The starting design is an antibody Fv modelled against a CHRD domain-containing protein from Rhodobacterales.

Target: MPRLTRASATLLAFAATGLLSPAWAEQMMFHADLTGAAQVPPVDTAATGAADVTVDSDAMTVSWTVTYEGLSGDPVAAHFHGPASPEETAPPVIDISANLAQGSAEITPEQMQMIQDGQTYINIHTEANPDGEIRGQVMAAAQ

Starting design: VH: QVQLQESGPGLVKPSQTLSLTCSFSGFSFSEGVNGIGWIRQPSGKGLEWLAYIVQFDYIRYNPSLKSRLTISKDTSKNQVSLKITSVTAADTAVYFCARLDITDPAYWGQGTLVTVSS VL: DIQMTQSTSSLSASVGDRVTITCRASQRISRSLAWYQQKPGKAVKLLIYYTNRLQSGVPSRFSGSGSGTDYTLTISSLQQEDFATYFCQQGRNEHFTFGQGTKLEIK

Backbone model:
């Protein structure tokens, strides 16, 4: 947000253009579609999932909501992994296992940059698929 | 003051199991970002990754050596161990452990020489 | 596996020289490339990660660049303590591989 603190005084004019500016948002939103086909190598599963992810740059936190259906069994672990493109694998960098459906965690500047650069994926591990059953790249949501 | 120190047997006979221990201080395992990896360097040759482990038991091995490697941790002692079974002269090397910052070995031990000889 | 090639195994230079060491990957590596310094009797030191990020405590005369398959480490004004062996490393797909090293020697 521009320093709207002088707010009132600066009424309007916001100018179009520059909407873009290099104005930064305190919260940035991301989405991931989790599938077996996105695994490297692909996993044959009917399971699917989705994640909404928020990075708060002032609080230095990530928060998430994750839904899924059709897994081969209960999740045994879940993480953000990175840095990786959709065609790559990487180690876990944020553990979300204890609060998979909904939670938040503090993150480092390096972890934040990784998420913002689209270099992380969410991976859900099951007993039948210990390297992951469904995964999805965490990408900026269109605003 | 991140510090890591390798310890090993120095000399091992062919076909035996090589056991290495990495003792570290100045950090403990924490969620998400820190792990311990093992790297070796045969005399006059390049560095070769062997394995790594992180806090929540996520483990990766070098695929060409996977059948002979076991990595484990003892968080109460700040130690990580590596075992290599059925050693040959090709396993003669200096063995390093290192702390990973995310994915890269950022802090290394001094290394310990292991010689496989009858 | 992604092979990392450092085409120069040994390089001679003098204090004050600008030195460039190159590293080529057998396939694209998405800039996940690191550089290390190794001296006999000393711990290996991380210099550069993610192609161009300087590790804490590393002098600013070290810099990295590159993309795709071609990467470089540059020392802008060589110091006496910089004579060492330098390795590149990639970590794509958790299959970490190193270049074979470039030994930087005093001329």
């Amino acid at each position: 947000m521009p320093r709207l603190t002088r707010a009132s005084a600066t009424l309007l004019a916001f100018a179009a253009t520059g909407l873009l500016s290099p104005a930064w948002a305190e919260q940035m939103m991301f989405h991931a579609d989790l599938t077996g086909a996105a695994q490297v190598p692909p996993v044959d599963t009917a399971a699917t999932g989705a994640a909404d992810v928020t990075v708060d740059s002032d609080a230095m936190t990530v928060s998430w909501t994750v839904t899924y259906e059709g897994l081969s069994g209960d999740p045994v672990a879940a993480h953000f992994h990175g840095p990786a493109s959709p065609e790559e694998t990487a180690p876990p960098v944020i553990d979300i296992s204890a609060n998979l459906a909904q939670g938040s965690a503090e993150i480092t500047p390096e972890q934040m940059q990784m998420i913002q650069d689209g270099q992380t994926y969410i991976n859900i591990h099951t007993e039948a698929n210990p390297d992951g059953e469904i995964r999805g790249q965490v990408m900026a949501a269109a605003q | 003051q991140v510090q890591l120190q390798e310890s090993g047997p120095g000399l091992v006979k062919p076909s035996q199991t090589l056991s290495l221990t990495c003792s570290f201080s100045g950090f403990s395992f924490s969620e998400g970002v820190n792990g311990i990896g093992w790297i070796r360097q045969p005399s006059g040759k390049g560095l070769e990754w062997l394995a790594y482990i992180v806090q929540f038991d996520y483990i990766r091995y070098n695929p060409s050596l996977k059948s002979r490697l076991t990595i484990s941790k003892d968080t109460s002692k700040n130690q990580v161990s590596l075992k290599i079974t059925s050693v040959t002269a090709a396993d003669t090397a200096v063995y390093f452990c290192a702390r990973l910052d995310i994915t890269d070995p950022a802090y290394w031990g001094q290394g310990t020489l292991v010689t496989v000889s009858s | 596996d992604i092979q990392m090639t450092q085409s120069t195994s040994s390089l001679s230079a003098s204090v004050g020289d600008r030195v460039t060491i190159t590293c080529r990957a057998s396939q694209r590596i998405s800039r996940s490339l690191a550089w290390y310094q190794q001296k006999p009797g000393k711990a290996v030191k991380l210099l550069i990660y993610y192609t161009n990020r300087l590790q804490s405590g590393v002098p600013s005369r070290f810099s990295g660049s590159g993309s795709g398959t071609d990467y470089t480490l540059t020392i802008s004004s060589l110091q006496q303590e910089d004579f060492a062996t330098y390795f590149c490393q990639q970590g794509r797909n958790e299959h970490f591989t190193f270049g074979q090293g470039t030994k930087l020697e005093i001329k």

All structures and changes in binding here are computed, not measured. Numbering is sequential along each chain, and binder residues are marked VH or VL.

The Fv sits mainly on a proline-rich target loop. VH Tyr52, Tyr58 and Thr103 gather around target Pro91, while VH Phe56 lies against target His79, Pro92 and Asp95. VL Arg92 forms a salt bridge with target Glu88, and VL Asn93 and Glu94 hydrogen-bond to target Thr89. Beyond the loop, VH Arg60 pairs with target Asp131, and VH Ile102 reaches Met114 on a target helix.

## VL Arg53→Asn

With VL Arg53→Asn in CDR-L2, predicted binding is stronger. The arginine only grazes target Gln113, whereas the shorter asparagine hydrogen-bonds to it, a pairing of amides that plausibly explains the gain. Elsewhere, VL Arg31 gains a salt bridge with target Asp117 and VH Tyr58 a hydrogen bond to the backbone of target Ala90. VH Arg60 loses its salt bridge, and VH Asp104 comes close to target Glu110. This mutant becomes the baseline, the design on which further swaps are made and judged.

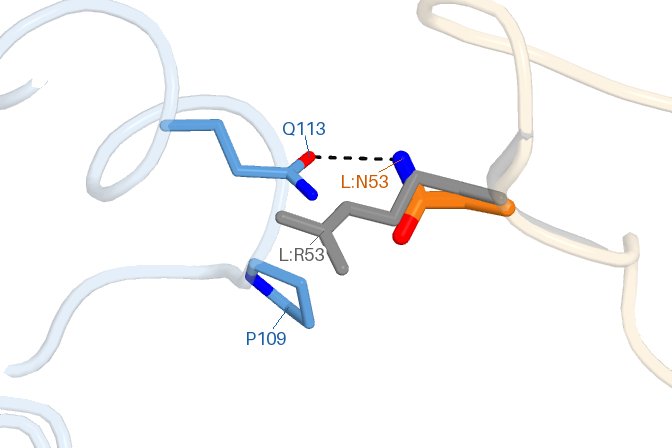
VL Arg53→Asn near target Pro109 and Gln113, with the old binder overlaid on the new pose, the old side chain gray, the new one orange and target residues blue. In every panel, a dashed line is a polar contact in that particular model; the text follows the consensus of the predictions, so the two can differ.

## VH Thr103→Asp

Predicted affinity decreases with VH Thr103→Asp in CDR-H3. Both residues rest against target Pro83, but aspartate brings a negative charge near target Glu110. Repulsion is the likely cost, and threonine stays.

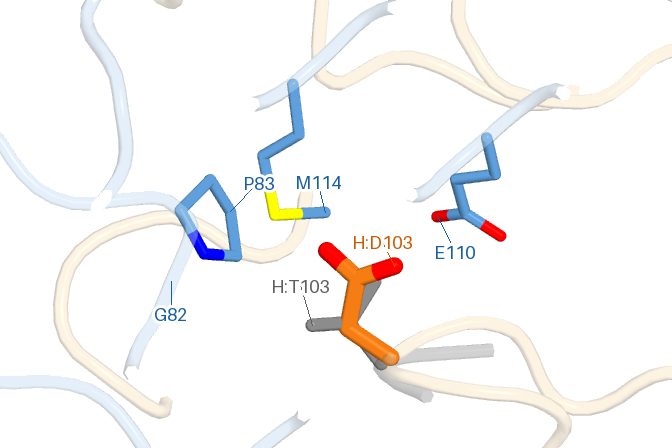
VH Thr103→Asp among target Gly82, Pro83, Glu110 and Met114.

## VL Asn53→Lys

VL Asn53→Lys is computed to be unfavorable. Lysine finds no lasting partner, so the hydrogen bond to target Gln113 disappears. The bonds newly made by VL Arg31 and VH Tyr58 go too, while the VH Arg60 salt bridge returns. As with arginine, a long cation seems to fit less well than asparagine, which is kept.

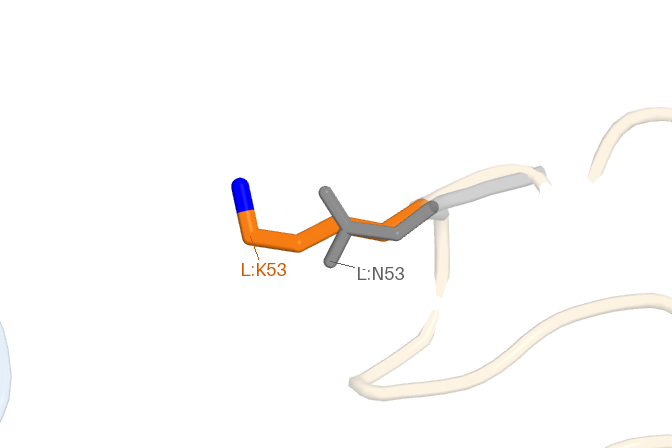
VL Asn53→Lys, with the old binder overlaid on the new pose and no target residue near enough to draw.

## VH Glu31→Pro + VL Asn93→Gly

Combining VH Glu31→Pro + VL Asn93→Gly increases predicted affinity. Neither residue at VH 31, in CDR-H1, holds a contact in this comparison. In CDR-L3, glycine gives up asparagine's contacts with target Glu88 and Thr89 and makes a backbone-to-backbone hydrogen bond with target Pro83. VL Ser30 also gains a hydrogen bond to target Gln119.

Glycine may let one loop approach more closely while proline stiffens the other, but their contributions cannot be separated here. Both enter the baseline.

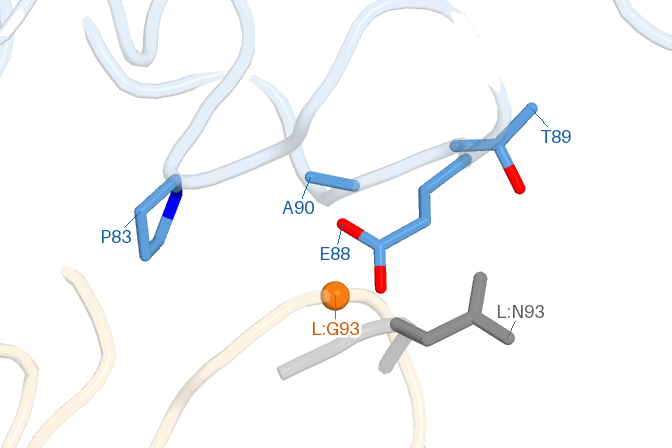
VL Asn93→Gly beside target Pro83, Glu88, Thr89 and Ala90.

## VH Asp104→Ser

The CDR-H3 swap VH Asp104→Ser is computed to be favorable. Serine makes no stable contact, but it removes a negative charge near target Glu110, and neighboring VH Thr103 now hydrogen-bonds to that glutamate. VH Pro31 also settles against target Asp95. The gain probably comes from relieving repulsion, which a swap can do without touching the target. Serine is carried forward.

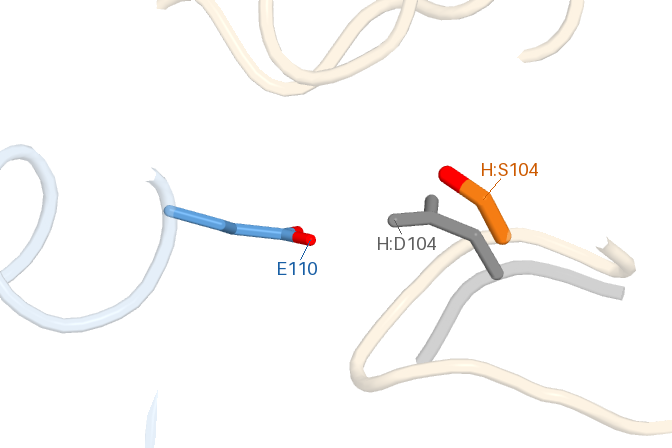
VH Asp104→Ser near target Glu110.

## VH Gly32→Ala

Predicted binding is essentially unchanged by VH Gly32→Ala. This CDR-H1 glycine only brushes target Pro92, Val93, Ile94 and Gln111, and alanine holds no contact. VH Pro31 leaves target Asp95, apparently at little cost. The baseline keeps glycine.

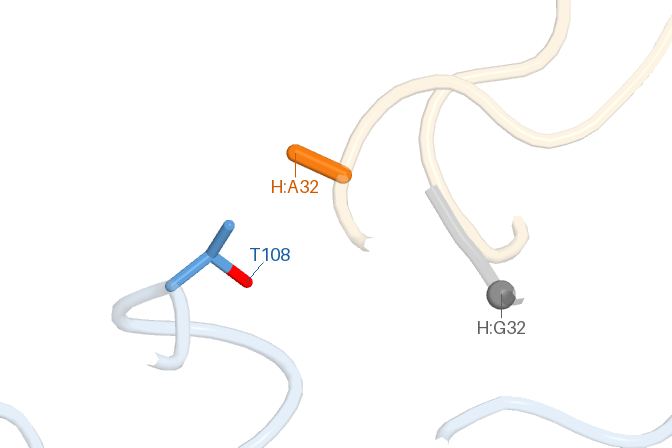
VH Gly32→Ala near target Thr108, with the old binder overlaid on the new pose.

## VL Gly93→Glu

VL Gly93→Glu weakens predicted binding. The backbone hydrogen bond to target Pro83 is lost, and glutamate offers nothing in return. VH Tyr52, VH Phe56 and VL Glu94 each lose some packing as well. The loop may need a shape that glycine adopts more easily, and glycine stays.

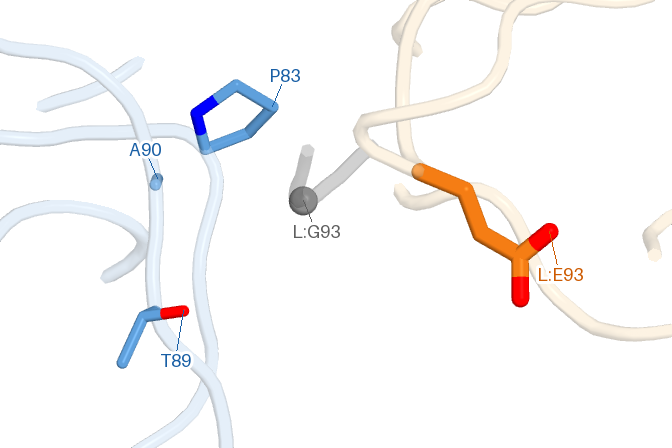
VL Gly93→Glu beside target Pro83, Thr89 and Ala90.

## VH Tyr58→Lys

After VH Tyr58→Lys in CDR-H2, predicted affinity decreases. Tyrosine lies against target Pro91 and Pro92 and hydrogen-bonds to the backbone of target Ala90, and lysine keeps none of this. Aromatic rings stack well on prolines, so a flexible, charged chain is probably a poor substitute. The swap is dropped.

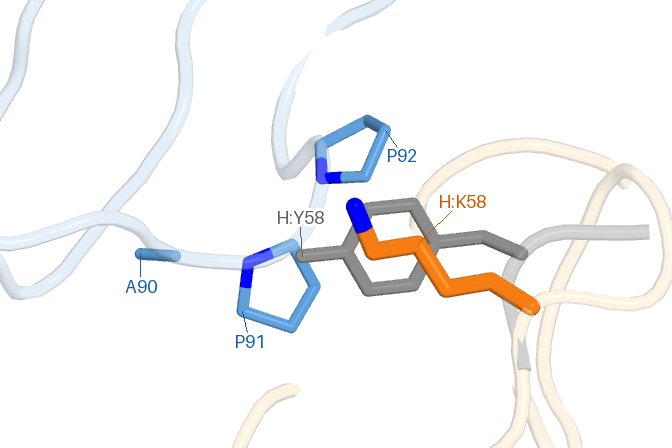
VH Tyr58→Lys beside target Ala90, Pro91 and Pro92.

## VL Gly93→Phe

The mutant carrying VL Gly93→Phe has weaker predicted binding. The ring merely skims target Glu88, and the backbone bond to target Pro83 again disappears. New packing by VL Arg92 on target Pro83 and Ala84 does not make up for the losses. Two very different side chains break the same bond, suggesting that glycine's small size or flexibility matters. It remains in place.

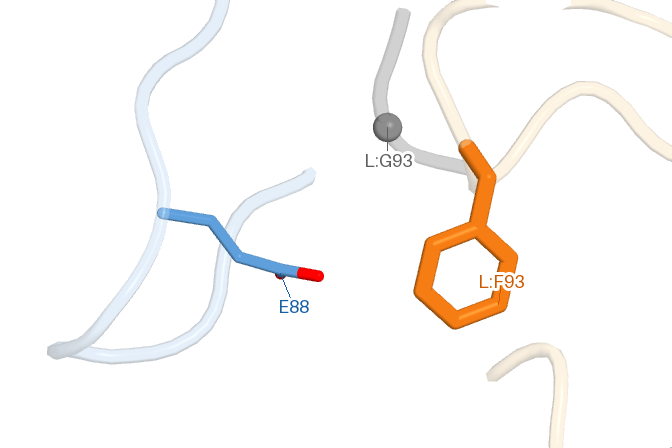
VL Gly93→Phe near target Glu88, with the old binder overlaid on the new pose.

## VH Tyr52→Gln + VL Tyr49→Ile

Predicted affinity decreases sharply with VH Tyr52→Gln + VL Tyr49→Ile. In CDR-H2, glutamine hardly reaches target Pro91, where tyrosine sits snugly. In the VL framework, isoleucine preserves the contact with target Glu110. Losing the ring against proline may contribute, but neither swap is tested alone, and the contacts do not fully explain so large a drop. Both tyrosines stay.

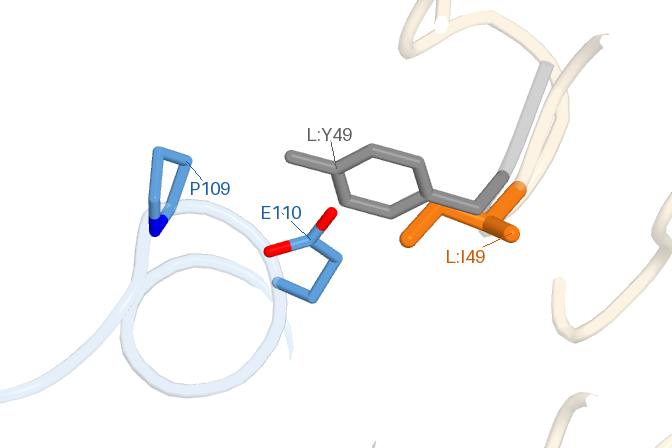
VL Tyr49→Ile beside target Pro109 and Glu110.

## VL Asn53→Lys + VL Arg92→Ser

The pair VL Asn53→Lys + VL Arg92→Ser is computed to be unfavorable. This time lysine leans on target Pro109 and Gln113, though still without the hydrogen bond. Serine in CDR-L3 gives up the salt bridge to target Glu88. Either lost polar interaction could be responsible, and neither swap is kept.

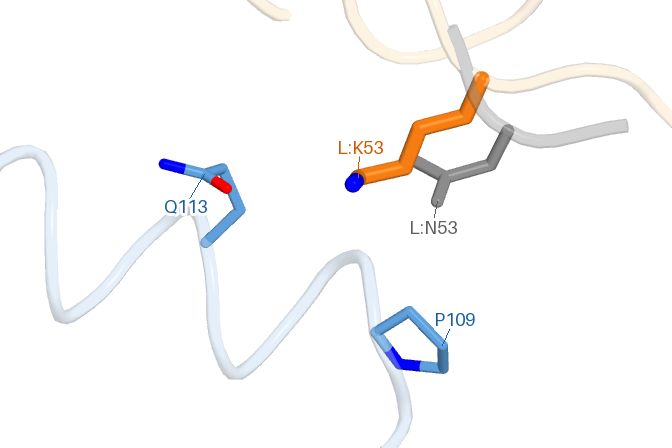
VL Asn53→Lys beside target Pro109 and Gln113.

## VL Asn53→Ser

Predicted binding is much weaker with VL Asn53→Ser. Serine can form hydrogen bonds but makes none with target Gln113, perhaps because it is too short. VH Phe56 also slips off target His79. Being small and polar appears insufficient here, although these losses leave the size of the effect unexplained. The baseline retains asparagine.

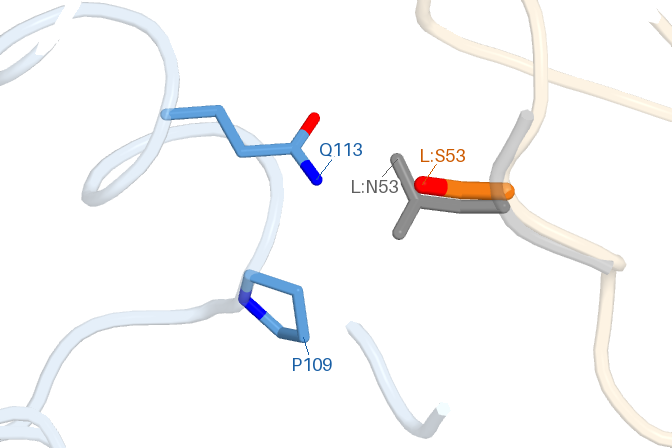
VL Asn53→Ser near target Pro109 and Gln113.

## VH Gly32→Ala + VL Arg92→Ile

Together, VH Gly32→Ala + VL Arg92→Ile decrease predicted affinity. Alanine just brushes target Thr108, while isoleucine rests against target Pro83 and Glu88 but cannot form a salt bridge. Because the alanine swap alone is about neutral on this baseline, the lost arginine is the likelier cause. The mutant is set aside.

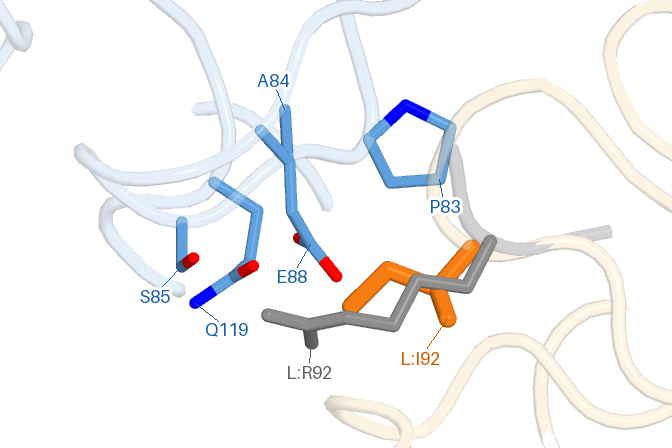
VL Arg92→Ile among target Pro83, Ala84, Ser85, Glu88 and Gln119.

## VH Tyr58→Arg

VH Tyr58→Arg is computed to be unfavorable. Like lysine, arginine loses the contacts with target Ala90, Pro91 and Pro92. VH Tyr52 also leaves target Pro91, and VL Gly93 loses its backbone bond, suggesting that VH Tyr58 helps seat the Fv on the loop. Tyrosine is retained.

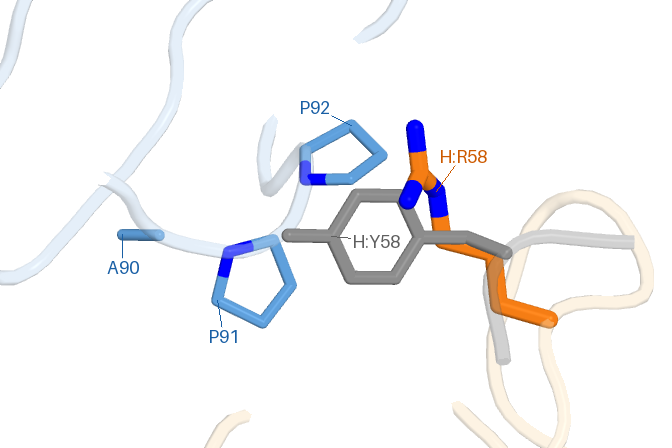
VH Tyr58→Arg beside target Ala90, Pro91 and Pro92.

## VH Thr103→Lys + VL Asn53→Thr

With VH Thr103→Lys + VL Asn53→Thr, predicted binding is far weaker. Lysine might seem a natural partner for target Glu110, but it lies against target Pro83 and Pro91, and no salt bridge replaces the hydrogen bond to that glutamate. VL Thr53 only grazes target Pro109 and lacks the bond to target Gln113. Both swaps cut links to the helix, so neither can take sole blame, and neither is adopted.

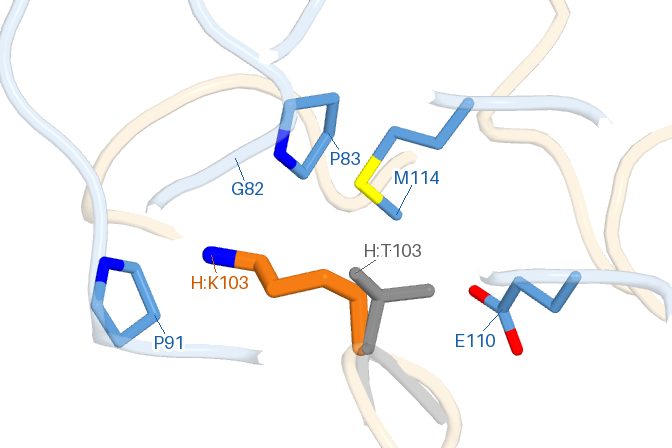
VH Thr103→Lys among target Gly82, Pro83, Pro91, Glu110 and Met114.

## VL Tyr50→Asn

The CDR-L2 swap VL Tyr50→Asn decreases predicted affinity. Tyrosine spans target Glu110, Gln113 and Met114 and hydrogen-bonds to target Asp117. Asparagine seems too small to cover this helical face and makes only glancing contact. Nearby VL Tyr49 and Asn53 lose their holds on the helix too. The baseline is unchanged.

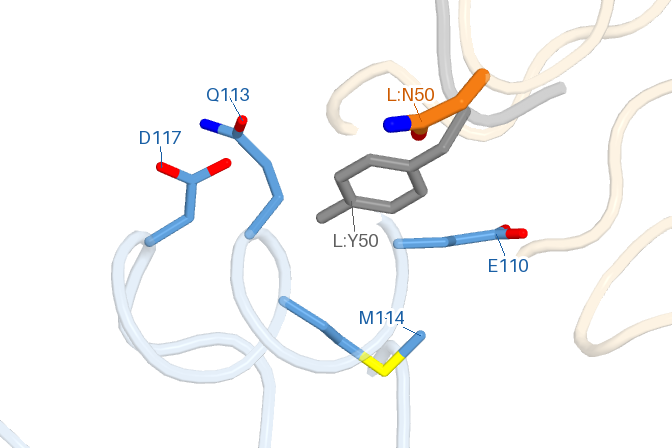
VL Tyr50→Asn beside target Glu110, Gln113, Met114 and Asp117.

## The resulting design

The best design carries VH Glu31→Pro + VH Asp104→Ser + VL Arg53→Asn + VL Asn93→Gly. Its predicted binding is far stronger than that of the starting design, and its interface is modelled with confidence.

Final design: VH: QVQLQESGPGLVKPSQTLSLTCSFSGFSFSPGVNGIGWIRQPSGKGLEWLAYIVQFDYIRYNPSLKSRLTISKDTSKNQVSLKITSVTAADTAVYFCARLDITSPAYWGQGTLVTVSS VL: DIQMTQSTSSLSASVGDRVTITCRASQRISRSLAWYQQKPGKAVKLLIYYTNNLQSGVPSRFSGSGSGTDYTLTISSLQQEDFATYFCQQGRGEHFTFGQGTKLEIK

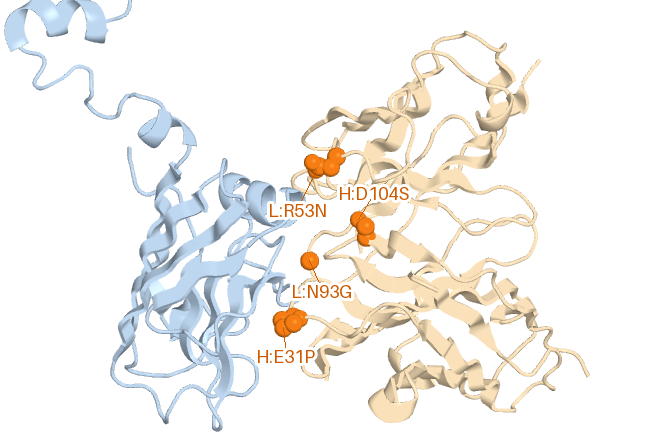
The final complex, with the target pale blue, the binder pale orange and side chains that differ from the start as orange spheres.

## What this target wants

On the target loop, the predictions favor aromatic rings against Pro91 and Pro92, supplied by VH Tyr58 and probably also VH Tyr52. They favor glycine at VL 93, whose backbone bonds to target Pro83, and appear to favor arginine at VL 92, opposite target Glu88.

On the target helix, they favor a broad tyrosine at VL 50 and well-placed hydrogen-bond partners: VL Asn53 for target Gln113 and VH Thr103 for target Glu110. VH Phe56 and Ile102 and VL Ser30, Arg31, Tyr49 and Glu94 also line the interface, but no mutant isolates their contributions.

The predictions argue against acidic residues at VH 103 or 104, long cations at VH 58 or VL 53, serine at VL 53 and bulky side chains at VL 93. Although the site is acidic, adding positive charge does not by itself improve predicted binding. It seems to help where a salt bridge actually forms.